The binder in this run covered a face of its target made of several strands, the loops beside them and one side of a helix. The surface mixes aromatic rings and exposed backbone with charged side chains, notably arginines. The target was a carboxypeptidase regulatory-like domain-containing protein from Burkholderiaceae, and the binder was a nanobody.

Target sequence: MRLKTVRYSTATALVATLVLTVSGHAFAQSPGLPPVETQGDISFVSGGIGHDEAEALRHDESQWPLSMGFFGPTADYLADVHVRIADSKGNEVMHADSRGPYMLVKLPPGSYTVYARYRTDEQHRAVNVAGNGHERVSFRFNVQ

Starting nanobody: EVQLVESGGGLVQAGGSLRLSCVASGITLKNNFLAWYRQPPGNERDWVATILDDKTDYADSVKGRFTVSRDNAKNTLYLQMNSLEPEDTATYYCWDATYFIWGQGTLVTVSS

Structure prediction before any mutation:
Amino acid sequence: MRLKTVRYSTATALVATLVLTVSGHAFAQSPGLPPVETQGDISFVSGGIGHDEAEALRHDESQWPLSMGFFGPTADYLADVHVRIADSKGNEVMHADSRGPYMLVKLPPGSYTVYARYRTDEQHRAVNVAGNGHERVSFRFNVQ
Amino acid sequence: EVQLVESGGGLVQAGGSLRLSCVASGITLKNNFLAWYRQPPGNERDWVATILDDKTDYADSVKGRFTVSRDNAKNTLYLQMNSLEPEDTATYYCWDATYFIWGQGTLVTVSS
């Protein structure tokens, strides 16, 4: 059975308007940002295929504690990077495949290890997420 | 406002040297994947060099003649170009792949 209904009631429009008014002051997002995904308490977004999506990610970067870039040897763009993040105790807090050269991650302050694999090339980086700062990390992969 | 601004281009005789600078404002270049590209007249943009942390890579056509470096205290990327040839004539662009931003370019003309 399909629940697809394209009708919008006047009450639905009023609720949407009220939600936008109340919540819009704290969390502005650029138009064209890829969908934000969640795993437990971790939010992330990945993309940057195409100019508008890359601009949106660049514009929003400073609002995210961790931003990552995935590149080949000429600073060319890669996708399908397998990312895993572990906390200071070694517990995995997130894993996802990148959907383009960029991934932005919202995670609590602390020390983490990021593992990133492109094909057979696996690397890791220690990152330290400060309370109100942001960290940028770039990965260069061999693309053989 | 985030900007990359190249400078140091100009006219130079073959065999000469030139140092290009790319000054960043509004972002920090540390930990970013940075590159120099160039566009010869009437041609597409070609890769010249990359730098990430201490690792550098060069196009075969410039190896041994060009050196890319970064000064984090000055937030500046450099390209030292030695033994210049007429084929090095191009507009040179600074590229920050991590932040997804190009500079406006600086023209280098190498005369014979």
């Amino acid at each position: 059975m399909r629940l697809k209904t394209v009708r919008y009631s006047t009450a639905t429009a009023l609720v949407a308007t009220l939600v936008l008014t109340v919540s819009g002051h704290a969390f502005a997002q650029s138009p064209g940002l890829p969908p934000v995904e969640t795993q437990g308490d971790i939010s992330f977004v990945s993309g940057g295929i195409g100019h508008d999506e890359a601009e949106a990610l660049r514009h929003d970067e400073s609002q995210w504690p961790l931003s990552m870039g995935f590149f080949g040897p000429t600073a060319d763009y890669l996708a399908d990077v397998h990312v895993r993040i572990a906390d200071s105790k070694g517990n995995e807090v997130m894993h996802a495949d990148s959907r383009g050269p960029y991934m932005l991650v919202k995670l609590p302050p602390g020390s983490y290890t990021v593992y990133a694999r492109y094909r057979t090339d696996e690397q890791h980086r220690a990152v330290n997420v400060a309370g109100n700062g942001h960290e940028r990390v770039s990965f260069r992969f061999n693309v053989q | 406002e985030v900007q990359l601004v190249e400078s140091g281009g100009g006219l130079v005789q073959a065999g000469g040297s030139l140092r290009l600078s790319c000054v960043a404002s509004g972002i920090t270049l540390k930990n970013n994947f940075l590159a120099w590209y160039r566009q010869p007249p009437g041609n597409e943009r070609d890769w010249v060099a990359t730098i990430l942390d201490d690792k550098t890579d060069y196009a075969d056509s410039v190896k041994g003649r060009f050196t890319v470096s970064r000064d984090n205290a000055k937030n500046t990327l450099y390209l030292q170009m030695n033994s210049l040839e007429p084929e090095d004539t191009a507009t040179y662009y600074c590229w920050d792949a991590t932040y997804f931003i190009w500079g406006q370019g600086t023209l280098v003309t190498v005369s014979s």

Every structure and verdict on binding here is a prediction, with no experiment behind it. Numbering runs sequentially along each chain and follows no antibody scheme. Binder residues go by position, while names such as F71 always belong to the target.

At the start, CDR1 reached R136, CDR2 lay against R140, and the framework met T74. CDR3 stretched from the helix across F71, Y77 and Y102. A script chose the mutations, applying each set to the best design so far, the parent.

Trial 1 changed K to D at position 55 and T to F at position 98, and gave a better predicted binder. In CDR2, the lysine had held a positive charge near R140, whereas the aspartate made no lasting contact. In CDR3, the threonine's hydrogen bond to S138 gave way to a ring lying against E61, G69, F71, Y102 and R136. Less repulsion and more buried surface could both have helped. This became the parent.

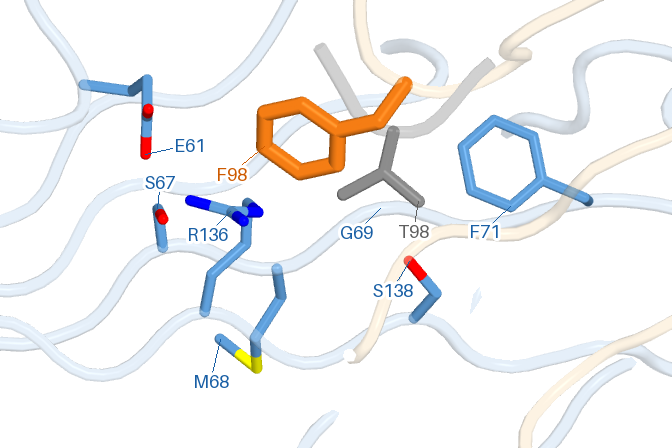
T to F at position 98 near E61, F71 and R136, with the old side chain gray, the new one orange and target residues blue. These views use one predicted model apiece and draw its polar contacts as dashes; the text goes by what most predictions agree on, which may be fewer bonds.

Trial 2 changed N to M at position 31, F to E at position 98 and Y to G at position 99. Predicted affinity was higher. The glutamate covered less of the target than the ring had, but formed a salt bridge with R136 and a hydrogen bond to S138. Position 99 exchanged the tyrosine's contacts with E61 and R136 for a backbone hydrogen bond to R58. Position 31, in CDR1, lost its backbone bond to S138 and only grazed R136. All three were carried forward, with their individual effects unresolved.

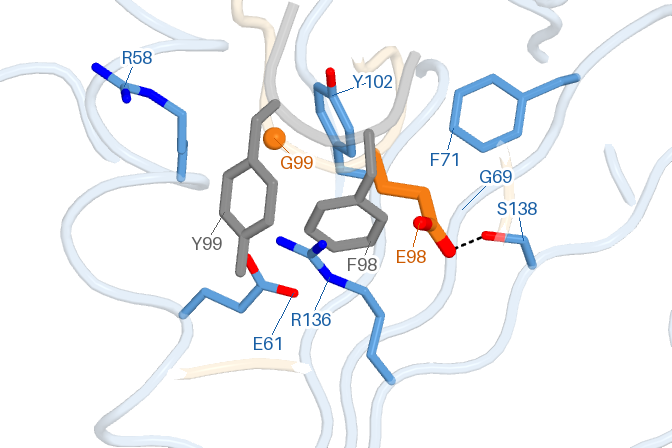
F to E at position 98 and Y to G at position 99, with R58, E61, F71 and R136.

In trial 3, L to V at position 52 and F to W at position 100 made the modelled interaction much weaker. The valine still touched R140, as the leucine had. The tryptophan, however, left the phenylalanine's site by Y77 and the helix for the patch around G69, F71 and Y102, and the binder shifted. The larger ring may have fitted the original site poorly. The parent stayed.

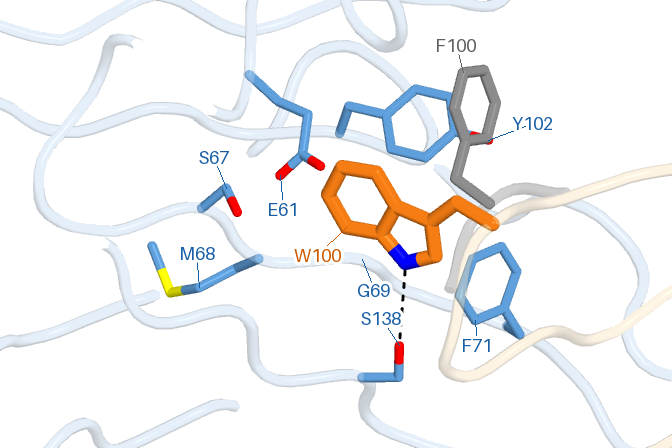
F to W at position 100 near G69, F71 and Y102, with the old binder laid onto the new pose.

Trial 4 combined K to G at position 30, F to Q at position 33 and G to Y at position 99. By the model, it was far less likely to bind, and it was dropped. In the parent, the backbone at positions 30 and 99 bonded to R136 and R58, respectively, and the ring at 33 touched F71, A75 and R140. The variant had no reliable pose, so the cause remained unclear.

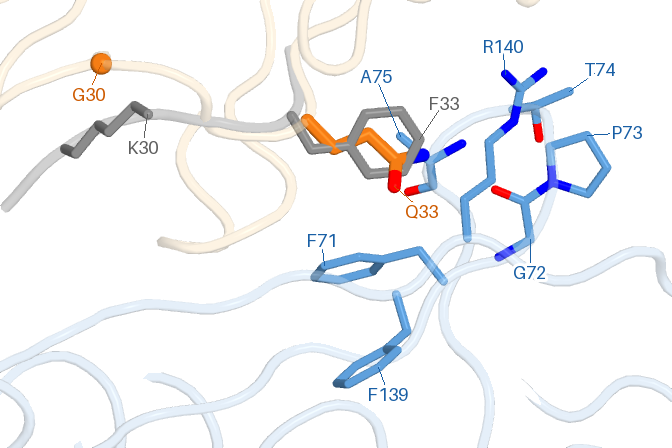
F to Q at position 33 and K to G at position 30 near F71, A75 and R140, with the variant laid onto the parent's pose.

Trial 5 paired N to R at position 32 with G to A at position 99, which was predicted to be strongly deleterious. The asparagine had brushed R136, and the glycine had bonded to R58. An arginine close to R136 might be repelled, but the model could not place this variant convincingly. Neither mutation was kept.

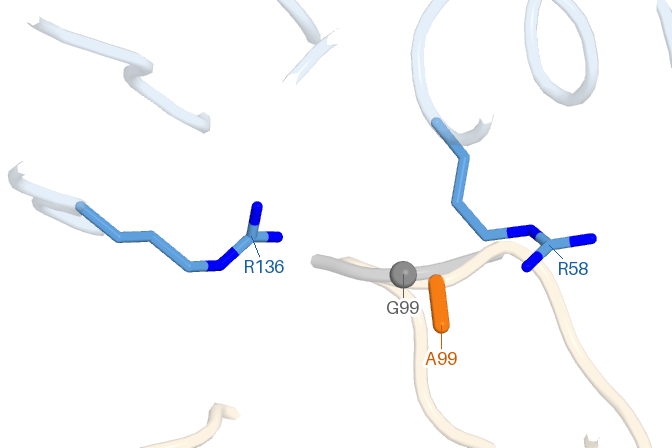
G to A at position 99, with R58 and R136.

Trial 6 changed only F to V at position 33, and the modelled interaction got stronger. The valine kept the ring's contacts with F71 and A75 but no longer reached R140. New hydrogen bonds joined position 32 to R136 and the CDR3 backbone to Y77 and Y102, although position 29 lost its packing. The smaller side chain perhaps let the neighboring loops settle more snugly. This was the new parent.

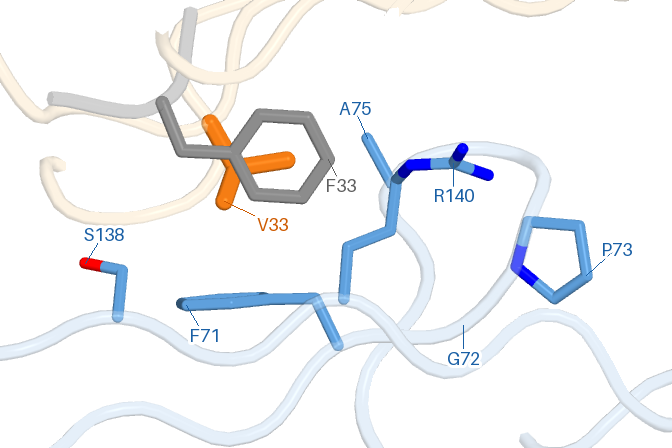
F to V at position 33, beside F71, A75 and R140.

Trial 7, M to N at position 31, was predicted to be neutral. The methionine's backbone had by now bonded to S138, which the asparagine only skimmed. That bond apparently mattered little, and the methionine stayed.

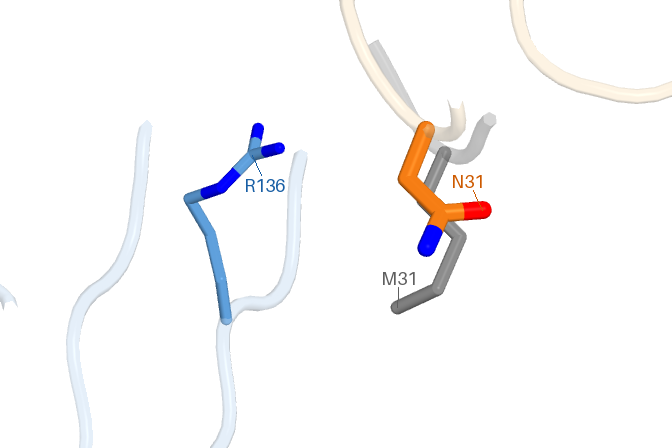
M to N at position 31, near R136.

Trial 8 changed L to G at position 52, A to L at position 97 and F to L at position 100, producing a much poorer predicted binder. It removed a side chain resting on S138 and F139, enlarged one tucked against F71 and A75, and replaced the ring touching R58 and Y77. Any of these could have spoiled the fit. No dependable pose emerged, and the parent stood.

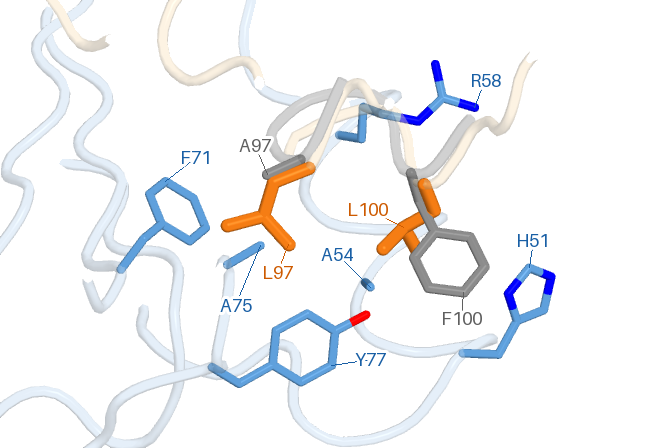
A to L at position 97 and F to L at position 100, with R58, F71, A75 and Y77.

With T to V at position 50 and D to F at position 57, trial 9 had far lower predicted affinity. Valine, lacking a hydroxyl, lost the hydrogen bond to the P73 backbone and leaned on T74 and A75. The phenylalanine lay against R140 in place of a salt bridge, and the binder moved. Trading these CDR2 polar contacts for hydrophobic ones seemed a poor exchange, and both mutations were discarded.

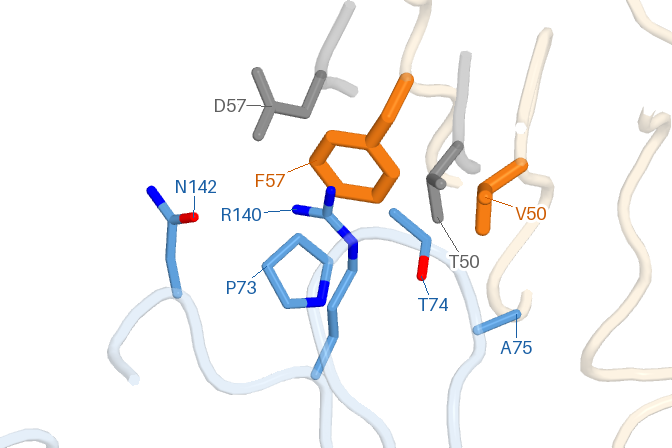
T to V at position 50 and D to F at position 57, with P73, T74, A75 and R140.

Trial 10 changed M to Q at position 31 and left predicted affinity about the same. The bond to S138 survived, as a backbone contact often can when a side chain changes. The parent was retained.

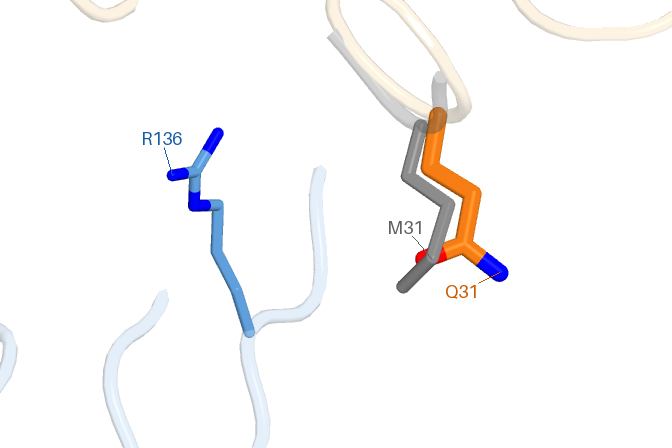
M to Q at position 31, near R136.

Trial 11 brought together M to L at position 31, A to L at position 97 and G to Y at position 99. The modelled interaction got far weaker. These positions had met S138, the F71 and A75 patch and, faintly, R58. Added bulk may have crowded CDR3, though without a trustworthy pose that was only a guess. The set was rejected.

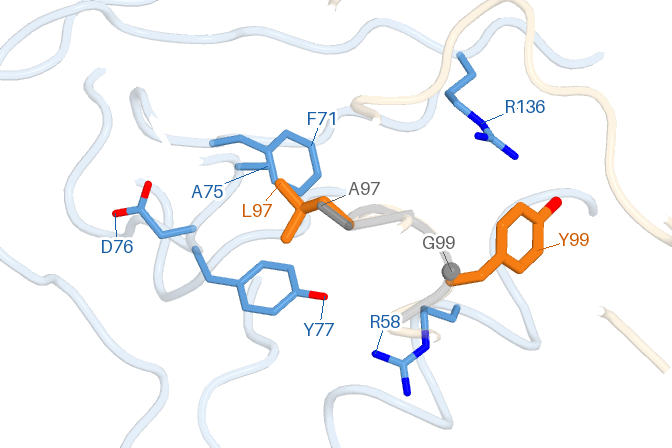
A to L at position 97 and G to Y at position 99 near R58, F71 and A75, with the variant laid onto the parent's pose.

Trial 12 changed E to F at position 98, and the result was a far better predicted binder. The salt bridge with R136 and hydrogen bond to S138 disappeared, while the ring again spread over E61, G69, F71, Y102 and R136. Position 31 also gained packing against R125 and V137. Covering this patch was apparently worth more than pairing charges, especially with the acidic E61 nearby. The gain in trial 2 may therefore have come from its other mutations. This variant became the parent.

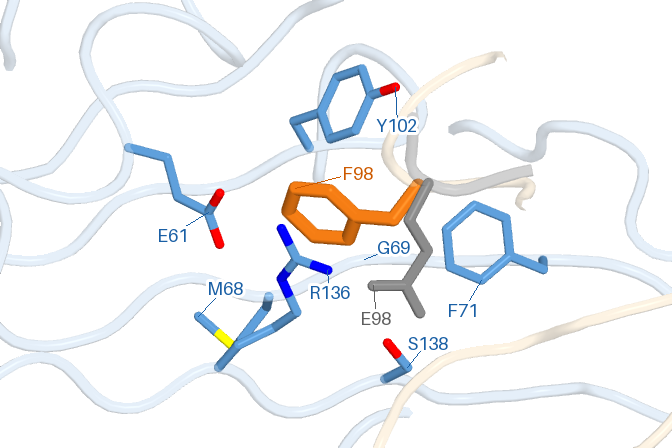
E to F at position 98, among E61, G69, F71, Y102 and R136.

In trial 13, F to L at position 100 was predicted to be strongly deleterious. The phenylalanine had rested on Y77, whereas the leucine made only glancing contact with A54, R58 and Y102. Positions 95 and 97 lost their hold on Y77 too, suggesting that the ring braced this part of CDR3. The phenylalanine stayed.

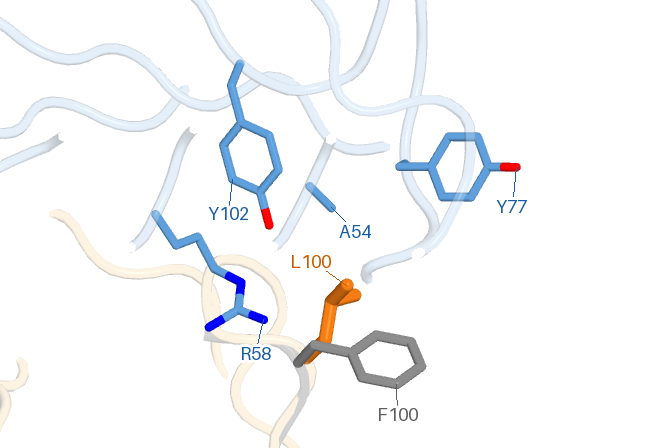
F to L at position 100, with A54, R58, Y77 and Y102.

Trial 14 changed V to I at position 33, A to G at position 97 and F to Y at position 98. It was less likely to bind, by the model. The isoleucine extended to R140, and the tyrosine kept the ring's contacts while adding hydrogen bonds to E61 and S67. The glycine gave up the alanine's packing on F71 and A75, and positions 31 and 95 also lost packing. Those losses may have outweighed the new bonds. The parent was unchanged.

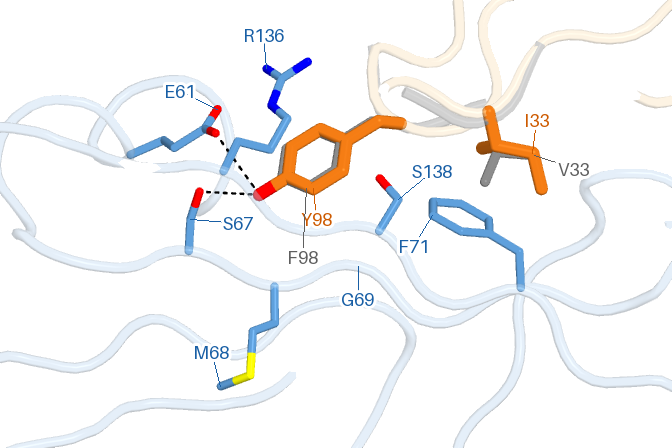
F to Y at position 98 and V to I at position 33, with E61, S67 and F71.

Trial 15, T to D at position 50 with A to Y at position 97, had much lower predicted affinity. The aspartate replaced the bond to the P73 backbone with a salt bridge to R140. The tyrosine still touched F71 and A75 and bonded to the A75 backbone, but position 33 lost A75 and position 37 lost its bond to T74. The target's loop may have been poorly accommodated despite the new contacts. Neither mutation was adopted.

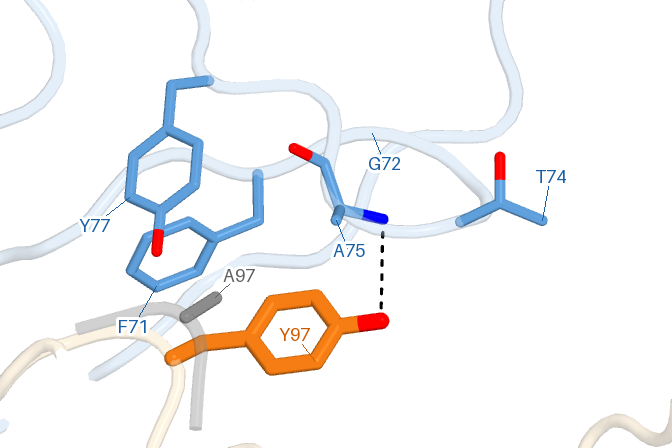
A to Y at position 97, beside F71, A75 and Y77.

Trial 16 changed D to A at position 57, and the modelled interaction was essentially unchanged. The salt bridge with R140 vanished, leaving light contact with P73 and R140. The parent stayed, but that bridge looked dispensable, so the loss in trial 9 more likely reflected position 50 or the added ring.

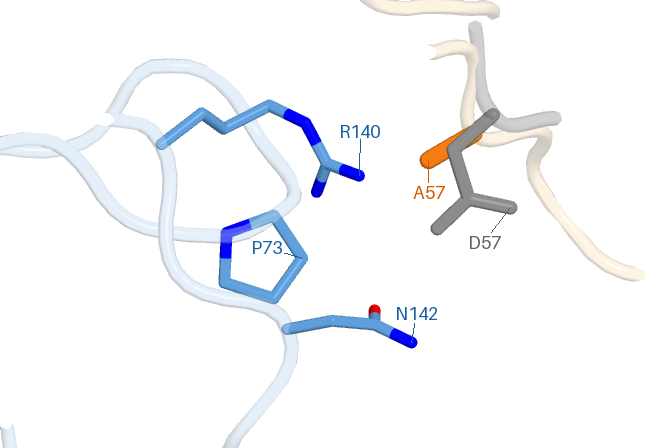
D to A at position 57, near P73 and R140.

Trial 17 combined T to V at position 50, L to R at position 52 and F to V at position 100, giving a far poorer predicted binder. It removed the hydroxyl that bonded to P73, put a positive charge where leucine had touched R140, and took away the ring on Y77. Each was a plausible liability, but the model found no credible pose to distinguish them. It was not kept.

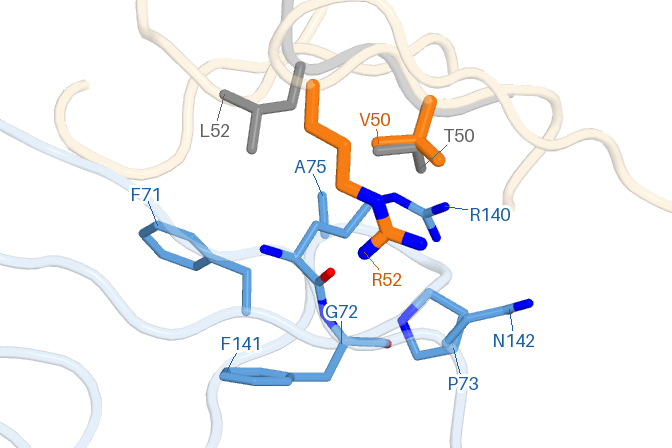
L to R at position 52 and T to V at position 50 near P73 and R140, with the variant laid onto the parent's pose.

The best design overall came from trial 12. It had a confidently modelled interface and was a far better predicted binder than the start. It differed by N to M at position 31, F to V at 33, K to D at 55, T to F at 98 and Y to G at 99.

Final nanobody: EVQLVESGGGLVQAGGSLRLSCVASGITLKMNVLAWYRQPPGNERDWVATILDDDTDYADSVKGRFTVSRDNAKNTLYLQMNSLEPEDTATYYCWDAFGFIWGQGTLVTVSS

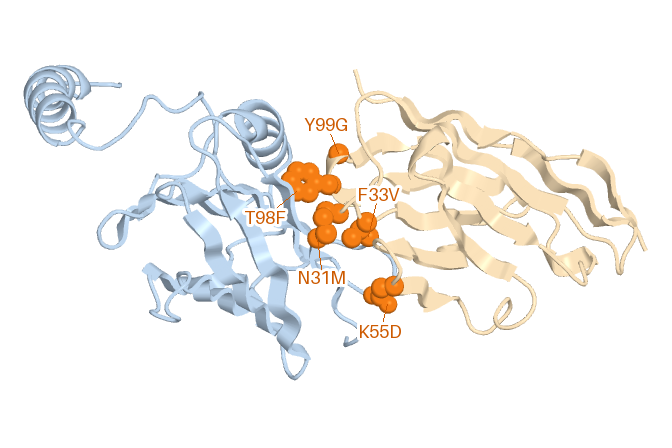
The whole final complex, with the target pale blue, the binder pale orange and side chains that differ from the start as orange spheres.

Against this target, the predictions most clearly favor two phenylalanines in CDR3, one at position 98 covering the patch around F71 and Y102, and one at position 100 resting on Y77. They also favor compact valine over phenylalanine at position 33, against F71 and A75. Single mutations support each of these choices.

With less certainty, since the alternatives came in combinations, they favor alanine at 97, glycine at 99, threonine at 50 to bond with the P73 backbone, and leucine at 52 against the strand from S138 to R140. Aspartate at 55 paired with R140 in the final model, while position 57 tolerated alanine and position 31 tolerated polar replacements. The predictions argue against extra bulk at 97, positive charge beside the target's arginines, and giving up close aromatic packing for a salt bridge.